Side-chain swaps in a minibinder against Cas2

The target is the CRISPR-associated endoribonuclease Cas2 from a Thermoprotei archaeon.

Target sequence: MSELKVIVVFDVPVECDWLRTEIRELLKDYGGIFLQYSVYELDLPEKILDRLLEKLEQKLKKCGGRIDVVKPCSRCLKKILVVDTTRL

Starting binder sequence: VSEAREELLRFIIRLMRSRGIDVSDPAEARRIAEGFLAANLSDPEYRRLLESPPGVERLKALLARRLRAIVKNISKEFLLRAYRRNVRRLARLQ

Co-folded model of the target and the binder:
């Protein structure tokens, strides 16, 4: 079974800010790793990712929103640069 | 290494064992627990909970809920592979 490493970026309208918490919790329940408040990293079998995306779609229907799924190759993942000033 | 972090690692190892996650080598069990903790502490809201004893108790509850959900949604075998394989990267994210 093939595994996919993906970065999930989501956004919902400001009037539906309550939905952001539900989306974050769902992503974490599938092993999502926090990168930013609307950006999560996942490492899942493809079939399970498909199931997660279906559940995310159902949540987005409540108010609208957008999810982008970025599928970098392994080589590209090693090249991700991080600038983080939260630990100064 | 902080006392809260060591307490959490011991808690996670006990939690894995109680849920039938099969890790016989204590050193490997610790590495997997470190990965799981690091993955969750990448979230600043979880990191803030380390600042107080009541926060640590809440973090234990959140981690227990999270482990149950991950095992239900994915599998015990995948969870072990993912955290074992990615320990160094996950530690960097916190």

All structures and outcomes here are computed predictions, and none has been tested at the bench.

The first variant, R66K+L90F, is predicted to diminish binding sharply relative to the starting design. Binder R66, in helix 4, forms salt bridges with target E25 and D29, while binder L90, in helix 5, rests against target I33. The variant cannot be placed reliably on the target, so its contacts are unknown and neither swap can be singled out.

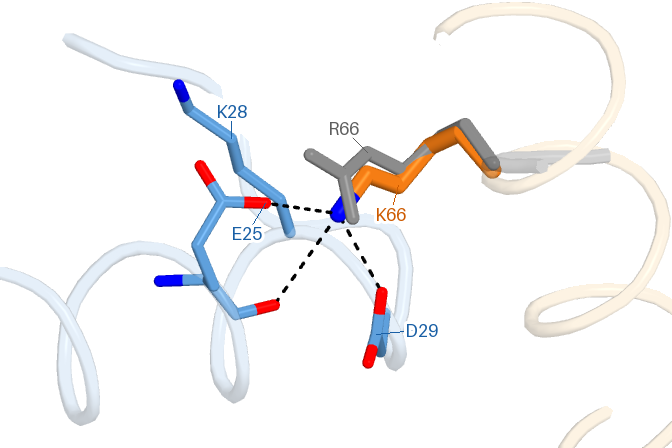
R66K beside target E25, K28 and D29, with the old side chain in gray, the new one in orange and target residues in blue. Here and below, any dashes link polar atoms that lie close in one sampled model; the text goes by what most predictions agree on, which may be fewer bonds.

F78R leaves predicted binding about the same, and the starting design remains the running best. In helix 5, binder F78 lies against target E3, D43, L44 and P45. Arginine keeps target E3 and P45 and adds a salt bridge to the former. Elsewhere, the binder releases target F34 while its Y46 gains a hydrogen bond to target E25, so gains and losses may cancel.

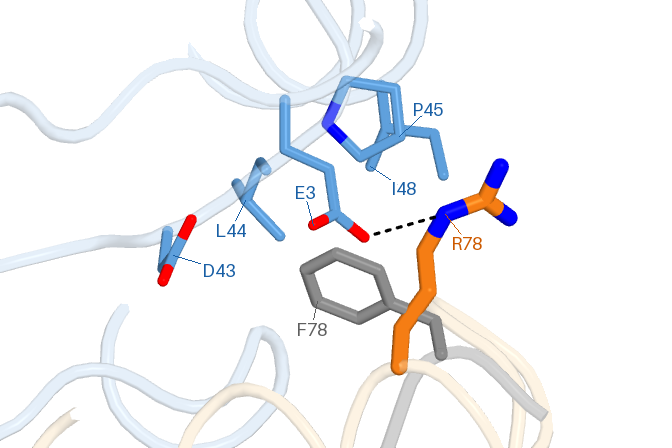
F78R with target E3, D43, L44, P45 and I48.

P44I+R66Q is computed to be strongly unfavorable. Binder P44, in helix 3, originally touches target F34, and the variant has no dependable pose. Glutamine lacks the charge that pairs binder R66 with target E25 and D29, a plausible cause, although replacing the proline could also matter.

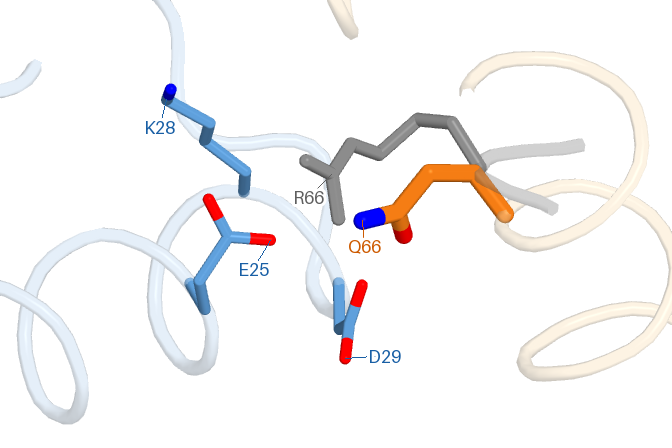
R66Q near target E25, K28 and D29, with the variant overlaid on the earlier design's pose.

R65N is predicted to diminish binding. Binder R65 reaches from helix 4 to form a salt bridge with target D29, whereas the shorter, neutral asparagine makes no lasting contact. This acidic patch appears to reward a second positive side chain.

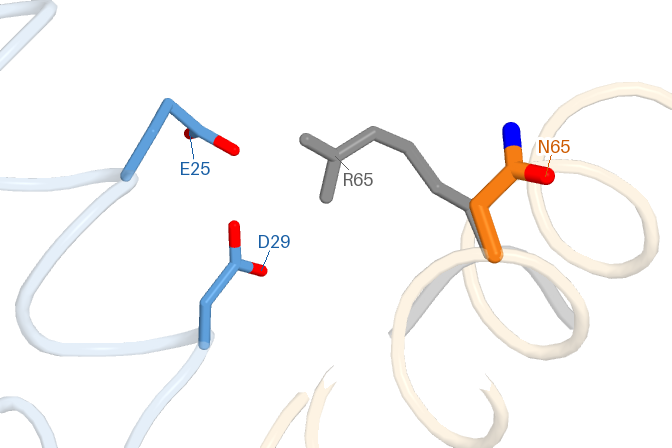
R65N near target E25 and D29.

The computed effect of I70L+R81L is neutral, and the pair is not kept. At binder position 70, in helix 4, contact shifts from target G31 to D29 and Y30. Leucine at binder position 81, in helix 5, gives up a salt bridge with target E3. That bridge may be dispensable, unless the other swap compensates.

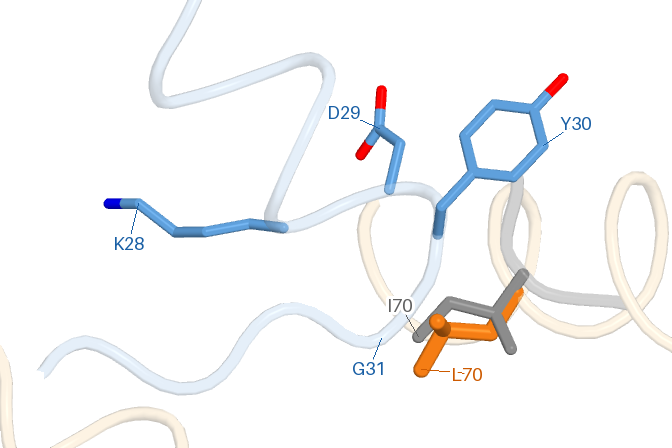
I70L with target K28, D29, Y30 and G31.

F78H+A82Y is predicted to boost binding and becomes the running best. Binder H78 retains only target E3 among the phenylalanine's partners. One turn along helix 5, binder Y82 now lies against target I33 and D43, where alanine had no steady contact. The large ring plausibly covers unused surface, but the gain belongs to the two swaps together.

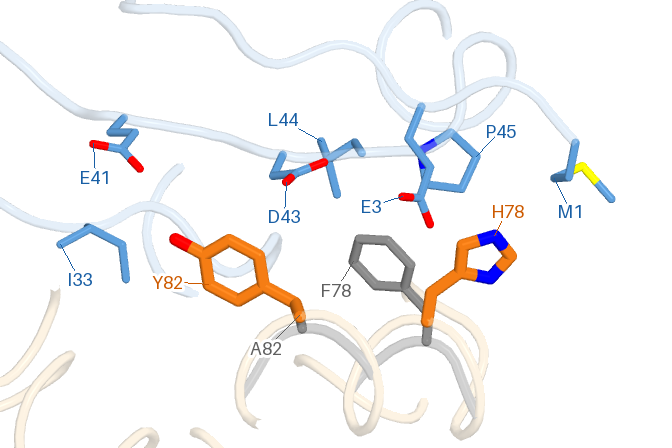
F78H+A82Y among target residues including E3, I33, D43, L44 and P45.

On this new background, N73Y+R89S is computed to be highly unfavorable. Binder N73, in helix 4, hydrogen bonds to the backbone of target D29; tyrosine lies against target D29 and Y30 without that bond. Serine at binder position 89, in helix 5, loses the salt bridge to target E41 and only grazes it. A bridge that binder R65 makes to target E25 in the running best also disappears.

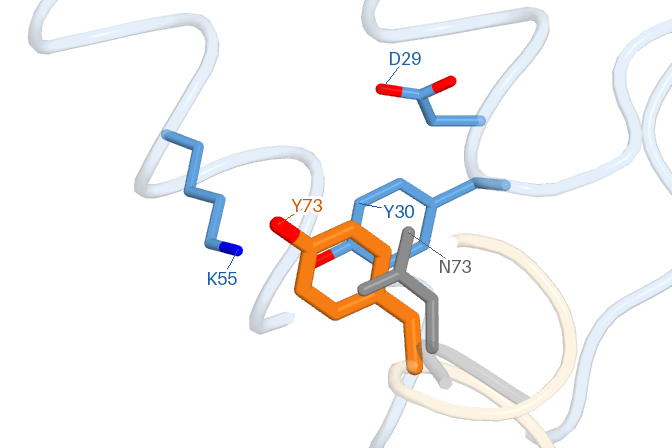
N73Y with target D29, Y30 and K55.

L15A makes little difference to predicted binding and is set aside. Neither side chain at this helix 1 position holds a contact with the target. Elsewhere, binder Y46 gains a hydrogen bond to target E25, while binder R65, L90 and L93 lose touch with target E25, I33 and L35, respectively. Those contacts can apparently shift at little net cost.

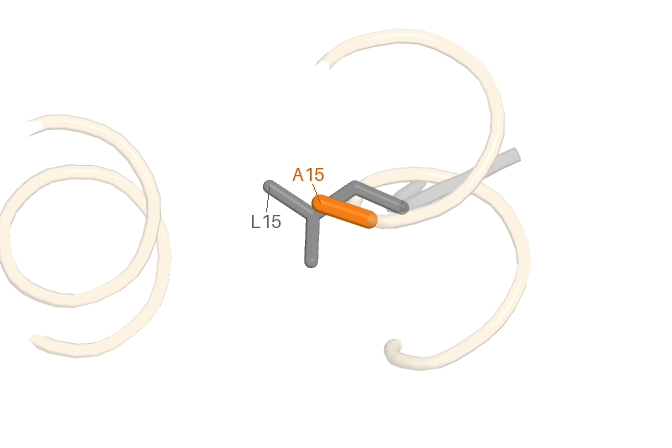
L15A, with no target residue near enough to draw.

F11H, also in helix 1, is computed to be neutral and is not carried forward. Neither ring engages the target steadily, which fits the lack of effect.

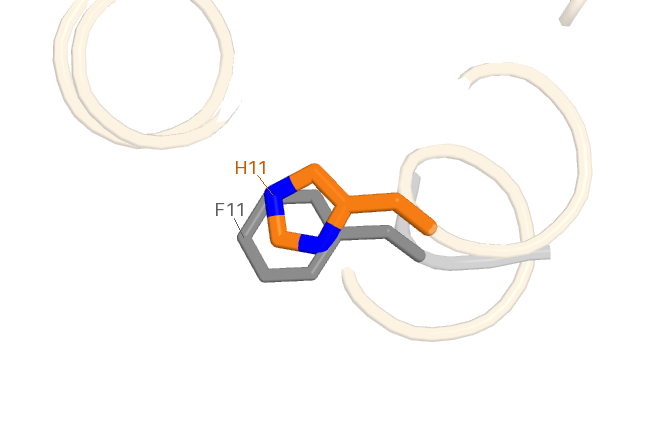
F11H, with no target residue within drawing range.

N73Y alone leaves predicted binding essentially unchanged and is not adopted. Tyrosine again trades the backbone hydrogen bond for packing against target D29 and Y30, and binder H78 slips off target E3. By inference, the earlier loss with N73Y+R89S comes from removing binder R89 and its bridge to target E41, either alone or in combination with the tyrosine.

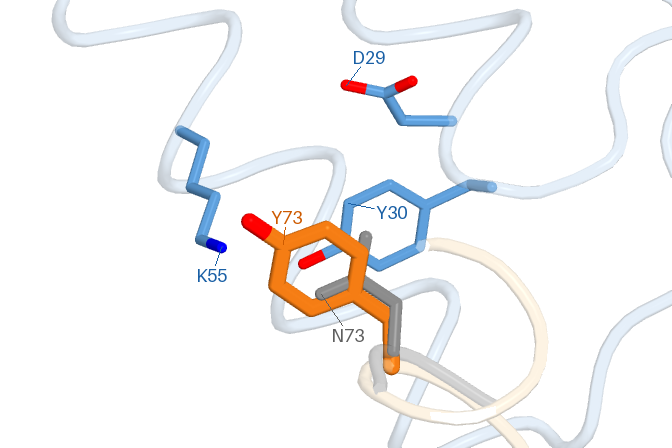
N73Y as a single swap, beside target D29, Y30 and K55.

By itself, R66K is predicted to diminish binding greatly. Lysine still touches target K28 but loses the salt bridges to both E25 and D29. Binder A39 gains contact with target I33, and binder L90 and L93 lose their contacts, as they do harmlessly with L15A. Positive charge alone seems insufficient here: arginine's longer reach and broad guanidinium group probably let it span two carboxylates as lysine cannot.

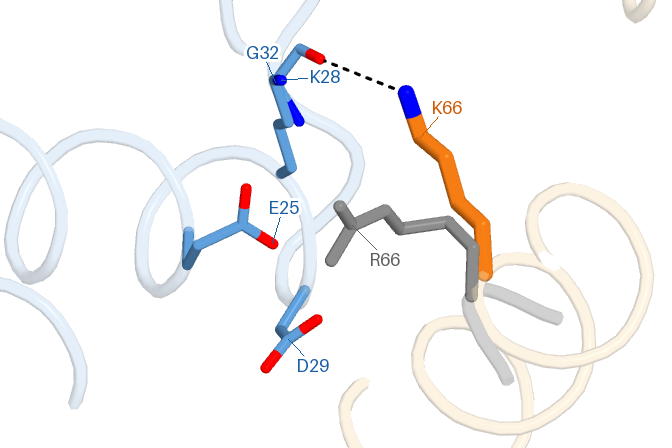
R66K with target E25, K28, D29 and G32.

A39K+R66K is computed to be strongly unfavorable. Binder A39, in helix 2, only brushes target I33 in the running best, and the variant yields no trustworthy pose from which to read new contacts. The added lysine does not make up for the missing arginine.

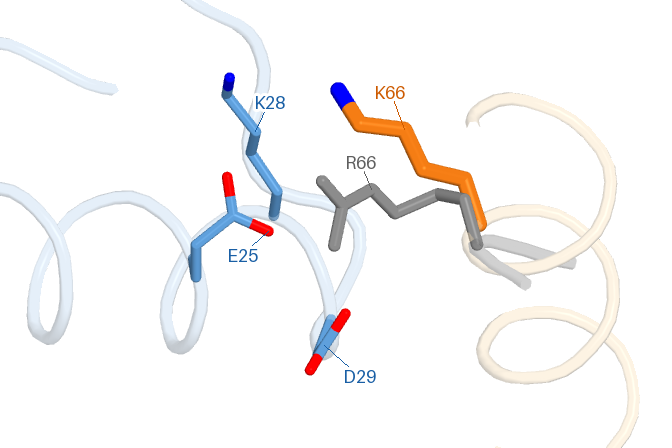
R66K near target E25, K28 and D29, with the variant superimposed on the earlier design's pose.

S42D is predicted to diminish binding. Binder S42, in helix 2, touches target F34 and hydrogen bonds to its backbone. Aspartate stays against that residue but replaces the bond with one to target Y40 and a salt bridge to target K28, while binder D43 and P44 come away from target F34. The new polar contacts seem to be worth less than the original fit around the phenylalanine.

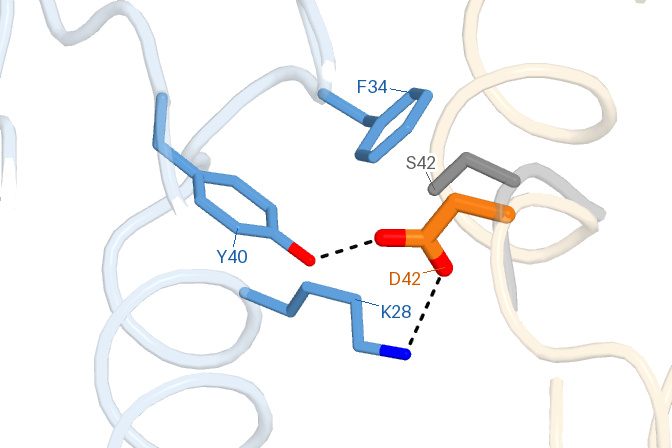
S42D with target K28, F34 and Y40, the old binder overlaid on the new pose.

E28D is computed to be favorable and joins F78H+A82Y in the running best. This binder position, in helix 2, has no stable target contact with either acid. Binder H78 stops packing against target E3, though it hydrogen bonds to that residue in the resulting model. The contacts do not explain the gain.

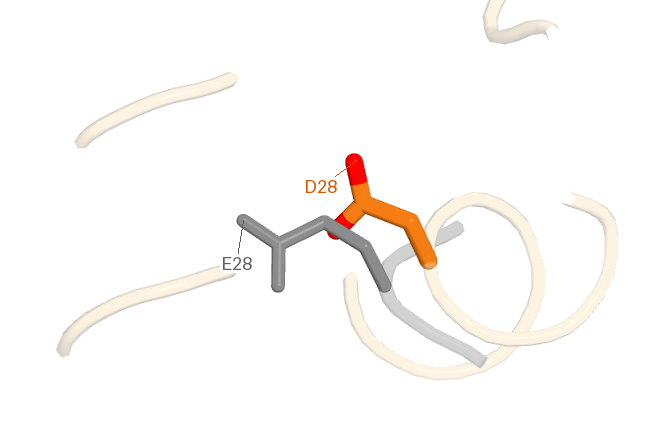
Binder swap E28D, with no target residue close enough to show.

A large drop in binding is predicted for N73L+H78L. Binder L73 touches target D29 and Y30 but loses the backbone hydrogen bond. Binder L78 sits against target E3 and P45, giving up histidine's hydrogen bonds to target E3 and the backbone of target D43. Binder I74 also loses target I48. Since tyrosine is tolerated at binder position 73, losing the histidine may be the costlier change, but neither leucine is tested alone.

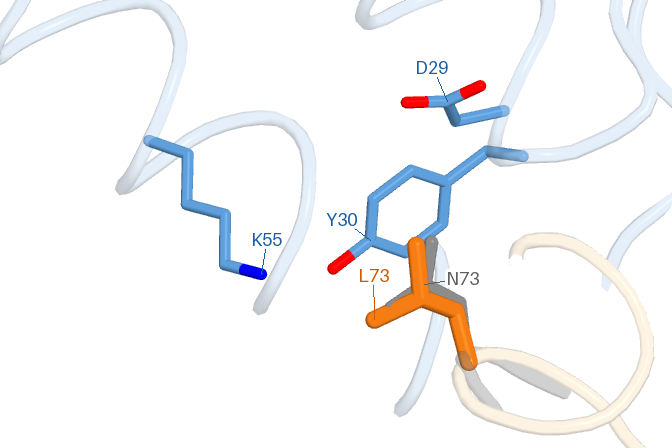
N73L with target D29, Y30 and K55.

L90Y is computed to be very unfavorable. Both side chains rest on target I33, and the variant even adds packing between binder H78 and target E3 and a salt bridge between binder R85 and target D43. The contacts leave the loss unexplained, though a bulkier, more polar ring may suit this aliphatic spot poorly.

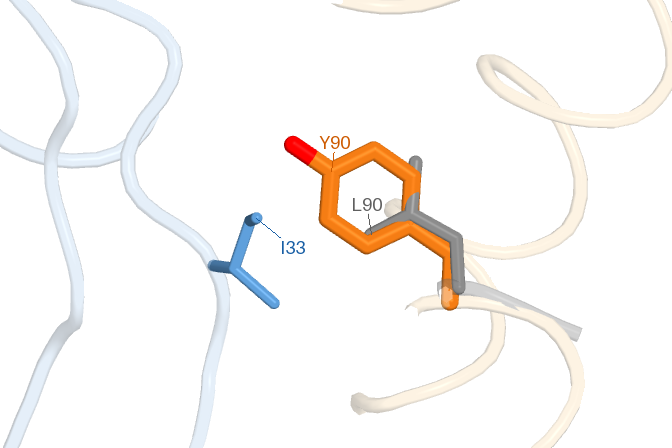
L90Y beside target I33.

D43Y+P44V is predicted to diminish binding steeply. Binder D43, in a loop, forms a salt bridge with target K28 and joins binder P44 against target F34. After the swaps, tyrosine merely skims target T86, valine has no steady partner, and binder S42 loses its hydrogen bond to the target backbone. The acid's charge and the proline's rigidity may both help to seat this segment.

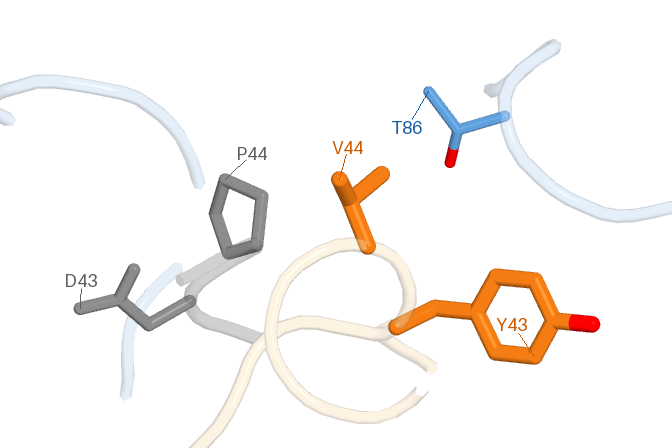
D43Y+P44V near target T86, with the old binder superimposed on the new pose.

I74G+Y82A is computed to be strongly unfavorable. Binder I74, in helix 4, nestles against target Y30, L44 and I48, whereas glycine scarcely reaches the last of these. Alanine at binder position 82 gives up target I33 and hardly meets target D43. Binder H78 gains packing against target E3 and P45, apparently too little to offset the removal of two large side chains.

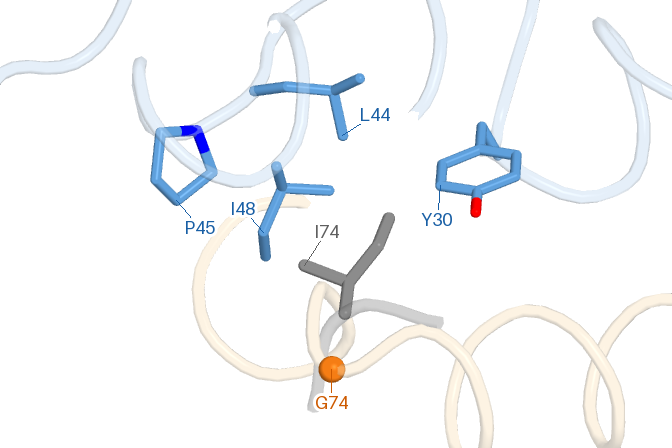
I74G with target Y30, L44, P45 and I48.

The best design overall carries E28D+F78H+A82Y. Together these swaps are predicted to boost binding greatly over the start, and the interface is modelled with confidence.

Final binder sequence: VSEAREELLRFIIRLMRSRGIDVSDPADARRIAEGFLAANLSDPEYRRLLESPPGVERLKALLARRLRAIVKNISKEHLLRYYRRNVRRLARLQ

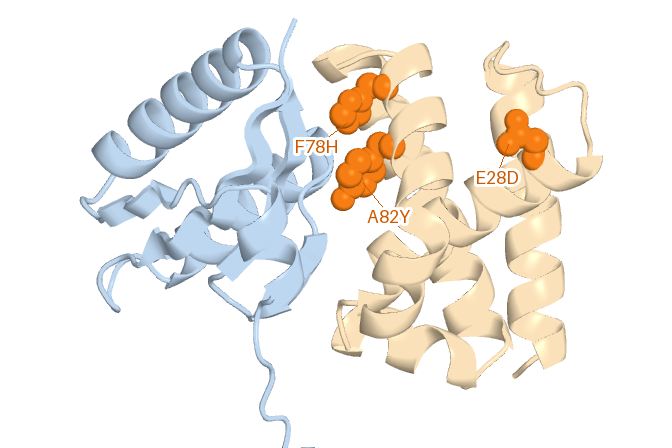
The final complex, with the target in pale blue, the binder in pale orange and the side chains changed by E28D+F78H+A82Y as orange spheres.

Against this target, the predictions most clearly favor arginines at binder positions 65 and 66, facing target E25 and D29. They also favor binder S42, D43 and P44 around target F34 and K28, and leucine over tyrosine at binder position 90, on target I33. Evidence from paired swaps supports hydrophobic binder I74 against target Y30, L44 and I48, hydrogen-bonding binder H78 near target E3, aromatic binder Y82 over target I33 and D43, and positive binder R89 opposite target E41. Binder D28 is favored without a clear reason, while binder positions 11, 15, 70, 73 and 81 each tolerate some change.

The predictions argue against treating lysine as a stand-in for binder R66, removing the positive charges opposite target E25, D29 and E41, disturbing the fit around target F34, or shrinking binder I74 and Y82 together. An added salt bridge is no guarantee of better predicted binding, as F78R, S42D and L90Y all show.